Our target was a secretion system C-terminal sorting domain-containing protein from Flavobacteriales: MGTFVGLSDNFKAQTREPSSTSQKSDDGVLTAYPNPAKDFLMVKAKDSSLKIKSVIFYSILGTQLANYNVNANKAEINIERLKPGKYLIRYFLSDNTQKVTQIVKQ

We began with this nanobody: EVQLVESGGGVVQPGGSLRLSCAASGFTFKYDLDAWYRQAAGIERELIASIAPFDLTDYVDSVKGRFTISRDNSENTMYLQMNSLRAEDTGLYYCARRPFFDLENQYWGQGTLVTVSS

Computed backbone of the complex, before any changes:
């Protein structure tokens, strides 16, 4: 369900990423911001040649809470239904790699 | 194949400490969801402590501040440090491990007995 996001964003005025601050998660492969996040989380593959296939949110106990099909280098994810807390994000890239990172929801 | 072996259980007086170990063999995971469960007589097995990737930990209220879960991935071993033990901590303690990238495969140990008595 990211189609309308990609269609409605002609280009944000703040298209550049924040500089390296504590307000983002960056594992060297995927950037996720803001971190902590409230209602929305931007995810971006740092390598511009890669697309994020999907992003899956898990509780720290391993319960799958949400699965987002992205199929883009960058996307905005609505997380307003997630309770405040720490989450594991499993993501799949177009080169068939998968990795995990963490985010804090406020 | 995959085996989990708990050790470190025993008999201890109230206020005492024990350190449980859970050694895994048969594979090495880069990321696991690991946990300790306990089962007291007449009670269903309960989750008491968990450790997720990035060493994110969680505890049930009854053990917070007294128990510490940790792990050494180079040794493929998880630990539970139990301090200030109480009689109600008596029970059979199980380790459980799930590879984060294969969450449908959960592995259990056989359990190690902890008895807290005066």
């Amino acid at each position: 369900m990211g189609t309308f996001v990609g269609l409605s964003d002609n280009f944000k005025a703040q298209t550049r990423e924040p500089s390296s601050t504590s307000q983002k998660s960056d594992d060297g492969v995927l950037t996720a911001y803001p971190n902590p996040a409230k209602d929305f989380l931007m995810v971006k593959a740092k390598d511009s040649s890669l697309k994020i296939k999907s992003v899956i949110f898990y509780s720290i106990l391993g319960t799958q809470l949400a699965n987002y099909n992205v199929n883009a280098n960058k996307a905005e994810i609505n997380i307003e239904r997630l309770k405040p807390g720490k989450y594991l994000i499993r993501y799949f890239l177009s080169d068939n790699t998968q990795k995990v990172t963490q985010i804090v929801k406020q | 194949e995959v085996q989990l072996v708990e050790s470190g259980g025993g008999v201890v007086q109230p206020g005492g400490s024990l350190r449980l170990s859970c050694a895994a063999s048969g594979f090495t995971f880069k990321y696991d969801l690991d946990a300790w469960y306990r089962q007291a007589a007449g009670i269903e097995r309960e989750l008491i402590a968990s450790i997720a990737p990035f060493d994110l930990t969680d505890y049930v209220d009854s053990v917070k501040g007294r128990f510490t879960i940790s792990r050494d991935n180079s040794e493929n071993t998880m630990y539970l440090q139990m301090n200030s033990l109480r009689a109600e901590d008596t029970g059979l303690y199980y380790c459980a491990r799930r590879p984060f990238f294969d969450l449908e495969n959960q592995y259990w140990g056989q359990g190690t007995l902890v008895t807290v008595s005066s």

The site combined a strand surface, including target Tyr58, Leu88 and Val100, with a loop carrying Ile60, Leu61 and Gly62. Target Lys86, Arg90 and Lys99 added positive charge. Numbering here is sequential along each chain, not an antibody scheme. Nothing was measured in the laboratory; structures and outcomes alike were computed.

## Step 1: Pro53 and Phe101

Under Pro53 to Phe and Phe101 to Glu, predicted binding was far worse. Pro53 had touched target Leu88, while Phe101 lay against target Arg90 and Gln98 through Val100, its backbone hydrogen-bonded to Arg90. The variant had no reliable pose, perhaps through crowding or the lost ring at 101.

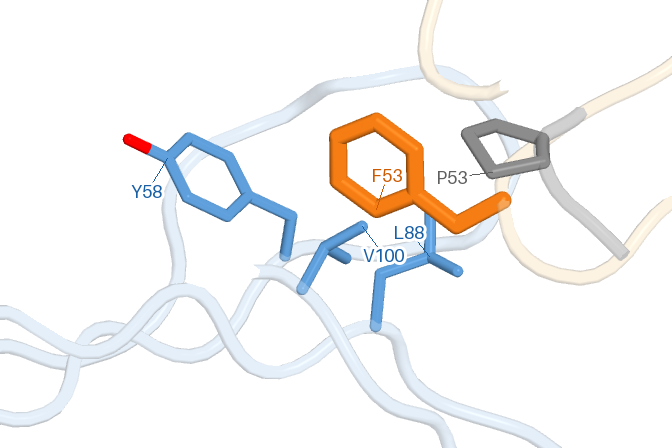
Pro53 to Phe overlaid on the earlier pose, with the old side chain gray, the new orange, and target Tyr58, Leu88 and Val100 blue. Here and below, any dashes link polar atoms that lie close in one sampled model; the text goes by what most predictions agree on, which may be fewer bonds.

## Step 2: Asp58 and Leu103

Applied to the starting design, Asp58 to Met and Leu103 to Ile favored predicted binding, giving us a new lead. Met58 kept target Ile60 and added Leu61; Ile103 kept target Tyr58 and added Gly62. Methionine plausibly suited that greasy loop better than a carboxylate, though either mutation could have helped.

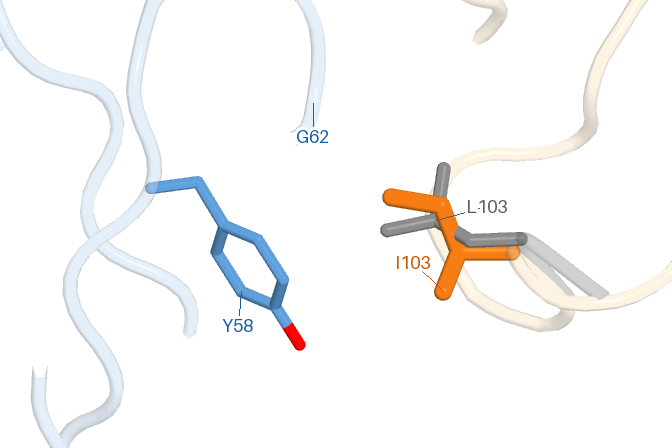
Leu103 to Ile beside target Tyr58 and Gly62.

## Step 3: Pro53 and Phe101

For Pro53 to Leu with Phe101 to Asp, the prediction was strongly affinity-reducing. Again a larger residue faced target Leu88 and an acid replaced the ring against target Arg90. No dependable pose emerged, suggesting that opposite charge alone was not enough.

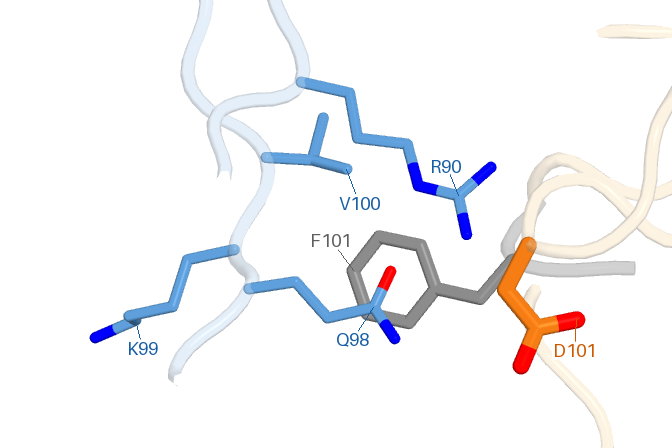
Phe101 to Asp beside target Arg90, Gln98, Lys99 and Val100.

## Step 4: Leu33 and Phe100

Here Leu33 to Asn and Phe100 to Glu sharply lowered modelled binding. Leu33 had met target Gly62, and Phe100 had covered target Tyr58, Leu88, Arg90 and Val100. The pose became uncertain; polar replacements probably suited this largely hydrophobic patch poorly.

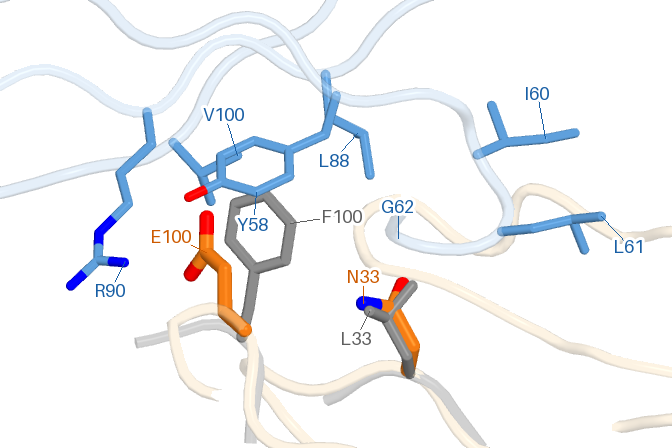
Leu33 to Asn and Phe100 to Glu, overlaid near target Gly62 and Leu88.

## Step 5: Tyr31 and Phe54

With Tyr31 to Phe and Phe54 to Pro, computed binding was much worse. Tyr31 had touched target Val100, and Phe54 had spanned target Leu88 and Val100 through Gln102. Proline may have shortened that reach or bent CDR2, but no trustworthy pose showed this.

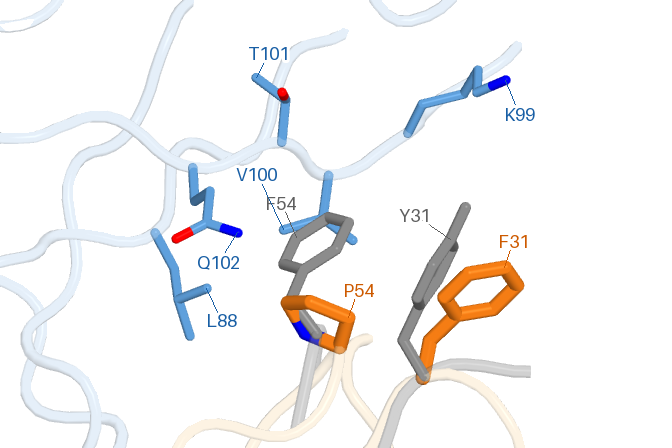
Tyr31 to Phe and Phe54 to Pro, overlaid near target Leu88 and Val100.

## Step 6: Met58 and Arg98

Applied to the current lead, Met58 to Tyr and Arg98 to Phe favored predicted binding, and both were kept. Binder Tyr58 held target Leu61 but not Ile60. Arg98's hydrogen bond to the Leu61 backbone disappeared, and Phe98 found no lasting partner.

Elsewhere, binder Leu56 gained target Leu88, Phe100 traded target Val100 for Ile60 and Gly62, and Phe101 lost target Gln98 and Lys99. This mixed exchange did not clearly explain the gain.

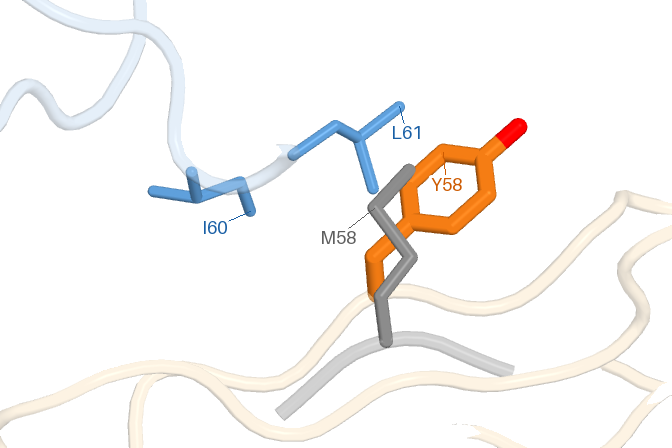
Met58 to Tyr beside target Ile60 and Leu61.

## Step 7: Ala52 and Ile103

Ala52 to Ser with Ile103 to Leu was predicted to be strongly affinity-reducing. Ala52 had rested on target Ile60, and Ile103 on target Gly62. Those contacts did not explain why such modest changes left the pose unresolved.

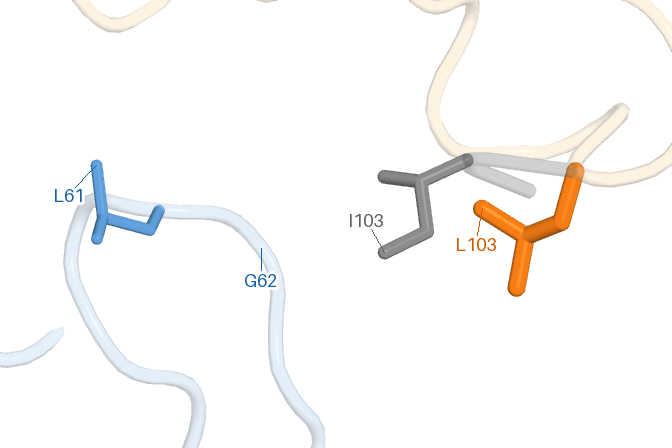
Ile103 to Leu, overlaid near target Leu61 and Gly62.

## Step 8: Ser50 and Leu56

Here Ser50 to Tyr and Leu56 to Asp greatly lowered expected binding. Ser50 had grazed target Leu61, while Leu56 lay against target Ile60, Leu88 and Gln102. Added bulk, or charge beside hydrophobic residues, could explain why the variant was not reliably placed.

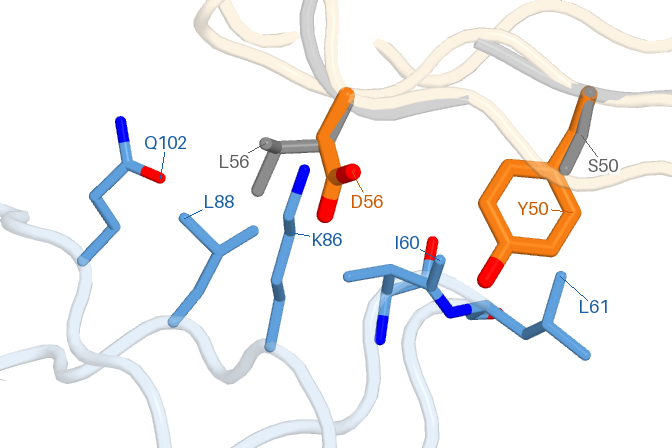
Ser50 to Tyr and Leu56 to Asp, overlaid near target Ile60, Leu61 and Leu88.

## Step 9: Ser50 and Phe100

Under Ser50 to Thr and Phe100 to His, modelled binding was far worse, with no clear pose. Ser50 had only brushed target Leu61, whereas Phe100 had joined target Tyr58, Ile60, Gly62 and Leu88. A more polar ring may have fitted badly, though threonine could have contributed.

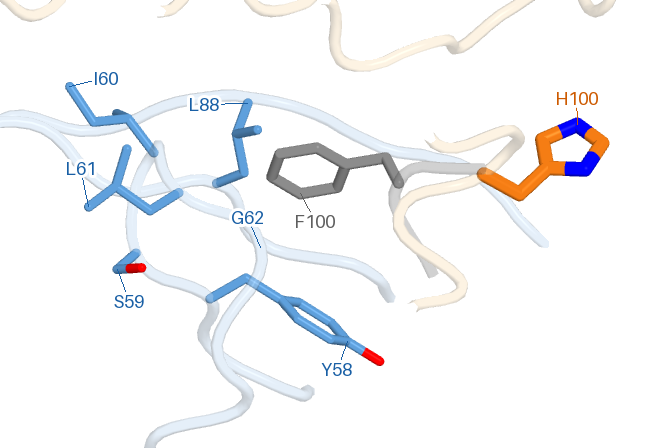
Phe100 to His, overlaid near target Tyr58, Ile60, Gly62 and Leu88.

## Step 10: Ala52 and Phe98

Introducing Ala52 to Ser and Phe98 to Gly favored computed binding, and this became the current lead. Ser52 only skimmed target Ile60 and Leu88, and position 98 still lacked a steady contact. Binder Tyr31 gained target Lys99 and a hydrogen bond to the target Val100 backbone. Phe100 traded target Ile60 for Val100, and Leu56 lost target Leu88 and Gln102.

Glycine may have let the loops resettle, though neither mutation was tested alone. Ser52, also present in step 7, was evidently acceptable in this setting.

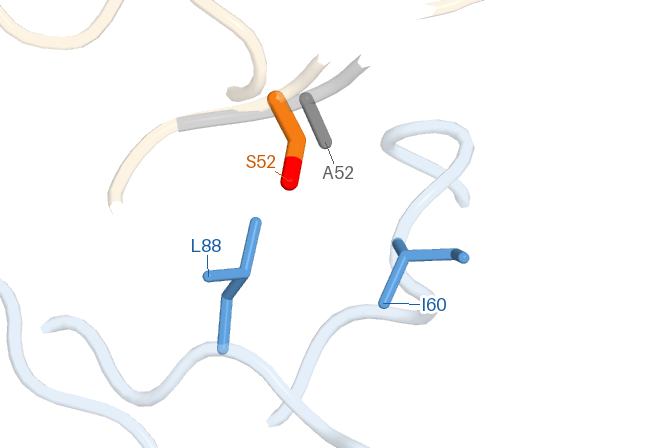
Ala52 to Ser beside target Ile60 and Leu88.

## Step 11: Phe100 and Ile103

For Phe100 to Ile with Ile103 to Asn, the prediction was a large loss of affinity. Phe100 had contacted target Tyr58, Gly62, Leu88 and Val100, with Ile103 also on Gly62. The pose became doubtful; perhaps isoleucine lacked the ring's breadth, or asparagine was too polar.

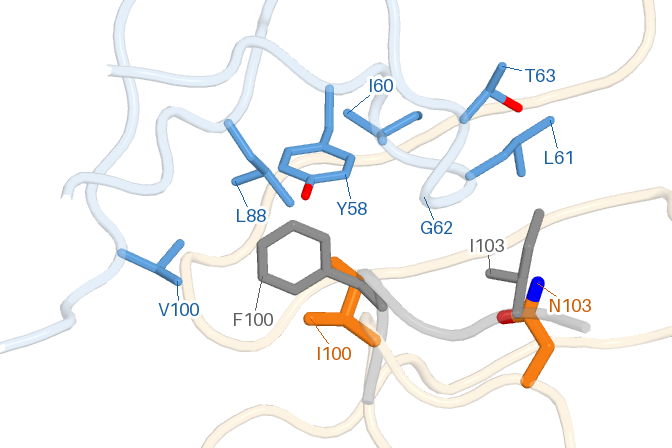
Phe100 to Ile and Ile103 to Asn beside target Tyr58, Gly62 and Leu88.

## Step 12: Leu33 and Phe54

Here Leu33 to Tyr and Phe54 to Leu steeply lowered predicted binding. Yet Tyr33 still met target Leu61, and Leu54 kept target Leu88 and Val100 through Gln102. Binder Leu56 regained target Gln102, while Tyr31 lost its hydrogen bond. Keeping the same neighbors apparently did not ensure the same fit.

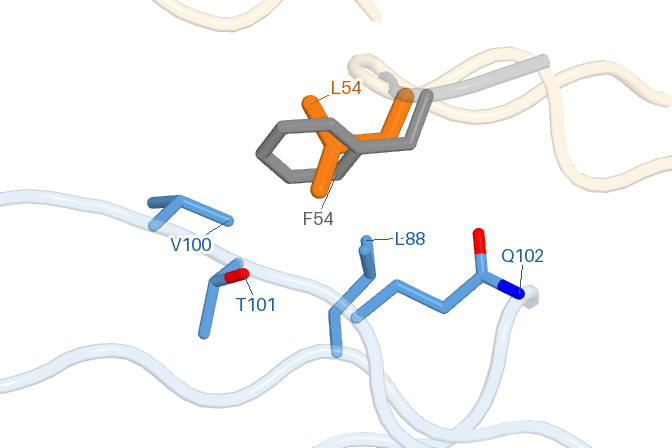
Phe54 to Leu, with the old binder overlaid on the new pose, near target Leu88 and Val100 through Gln102.

## Step 13: Phe54 and Leu56

Under Phe54 to Tyr and Leu56 to Glu, expected binding was much worse, without a credible pose. Phe54 had covered target Leu88 and Val100, and Leu56 had touched target Ile60 and Lys86. Burying a hydroxyl or carboxylate may have outweighed any attraction to that lysine.

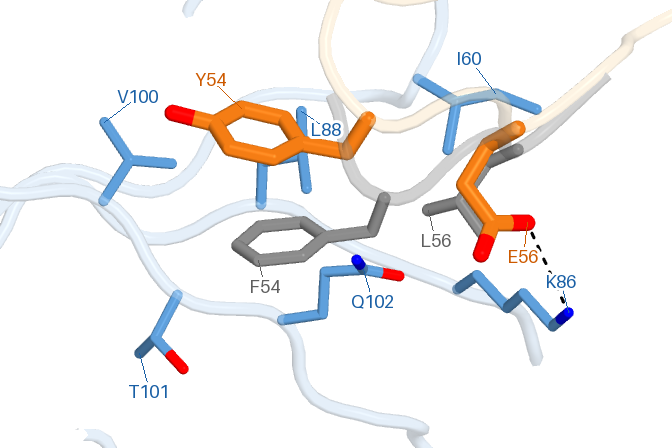
Phe54 to Tyr and Leu56 to Glu beside target Ile60, Lys86 and Leu88.

## Step 14: Tyr31 and Phe101

Applied to the current lead, Tyr31 to Asp and Phe101 to Asn strongly disfavored modelled binding. Tyr31 had engaged target Lys99 and Val100, and Phe101 target Tyr58 and Arg90. Placement became unreliable, plausibly because short polar groups could not replace those rings.

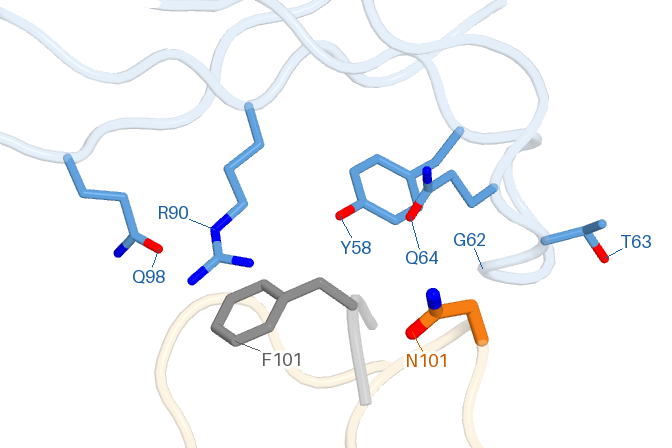
Phe101 to Asn, overlaid near target Tyr58 and Arg90.

## Step 15: Thr57 and Phe100

Thr57 to Val with Phe100 to Tyr was computed to be severely affinity-reducing. Thr57 had scarcely reached target Ile60, while Phe100 sat between the target's loop and strands. An extra hydroxyl may not have fitted there, but paired mutations and an uncertain pose left that open.

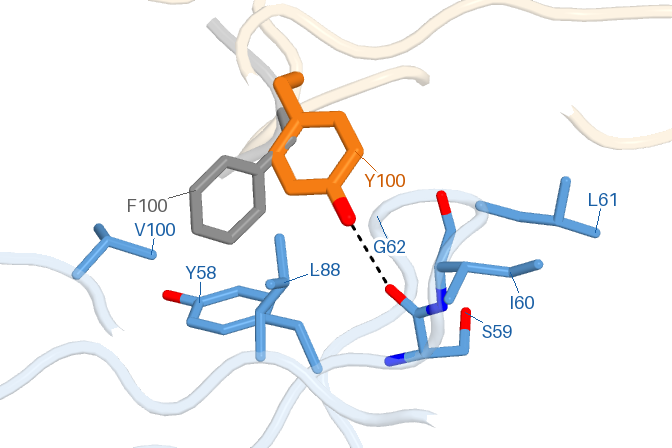
Phe100 to Tyr beside target Tyr58, Gly62, Leu88 and Val100.

## Step 16: Phe100 and Ile103

Here Phe100 to Arg and Ile103 to Leu greatly lowered predicted binding, leaving no convincing pose. Arginine likely mismatched the ring's hydrophobic partners, target Leu88 and Val100, while leucine changed the branching beside target Gly62.

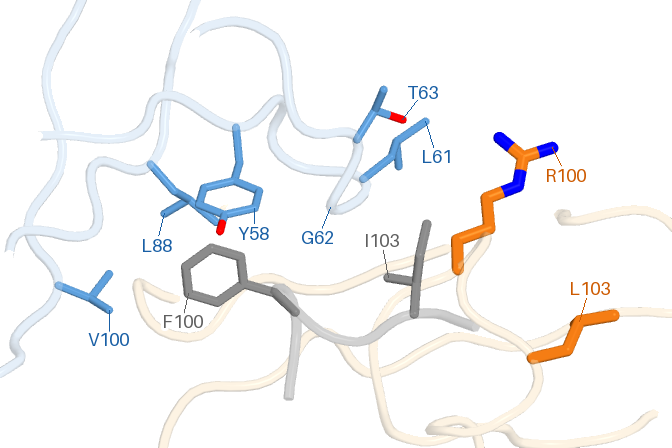
Phe100 to Arg and Ile103 to Leu, overlaid near target Gly62, Leu88 and Val100.

## Step 17: Phe101 and Ile103

With Phe101 to Ile and Ile103 to Thr, computed binding was far worse. The variant gave up a flat ring against target Tyr58 and Arg90, and nonpolar bulk against target Gly62. Either loss might explain its unsettled pose.

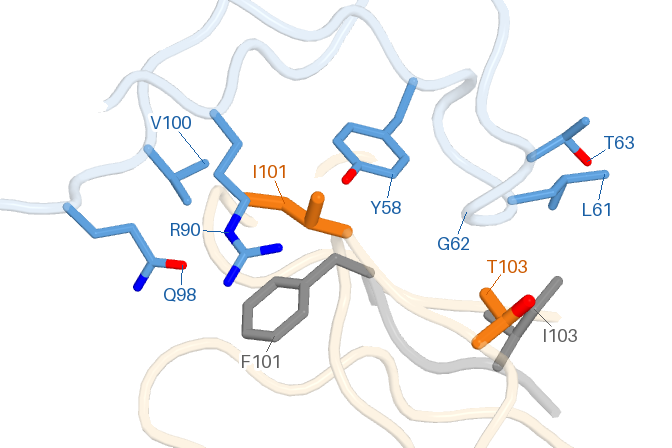
Phe101 to Ile and Ile103 to Thr, overlaid near target Tyr58, Gly62 and Arg90.

## What the predictions favored

The best design came from step 10, carried Ser52, Tyr58, Gly98 and Ile103, and was predicted to bind far better than the start: EVQLVESGGGVVQPGGSLRLSCAASGFTFKYDLDAWYRQAAGIERELIASISPFDLTYYVDSVKGRFTISRDNSENTMYLQMNSLRAEDTGLYYCARGPFFDIENQYWGQGTLVTVSS

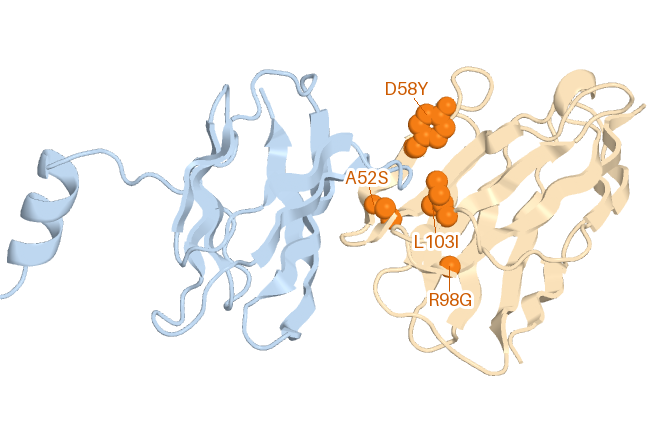
The final complex, with the target pale blue, the binder pale orange, and side chains differing from the start as orange spheres.

The predictions favored a hydrophobic, aromatic face. Binder Phe54 and Phe100 shared target Leu88 and Val100, Phe101 lay against target Tyr58 and Arg90, and Tyr31 hydrogen-bonded to the target backbone. Binder Pro53 met target Leu88, while Leu33, Leu47, Leu56, Tyr58 and Ile103 covered the target loop. Binder position 98 needed no side chain.

They disfavored pairs that replaced Phe54, Phe100 or Phe101, even with similar residues, put acids at binder position 56, or added bulk at 50 or 53. Because every mutation came with a partner, these preferences remained inferences, best supported where different pairings agreed, as at Phe100 and Phe101.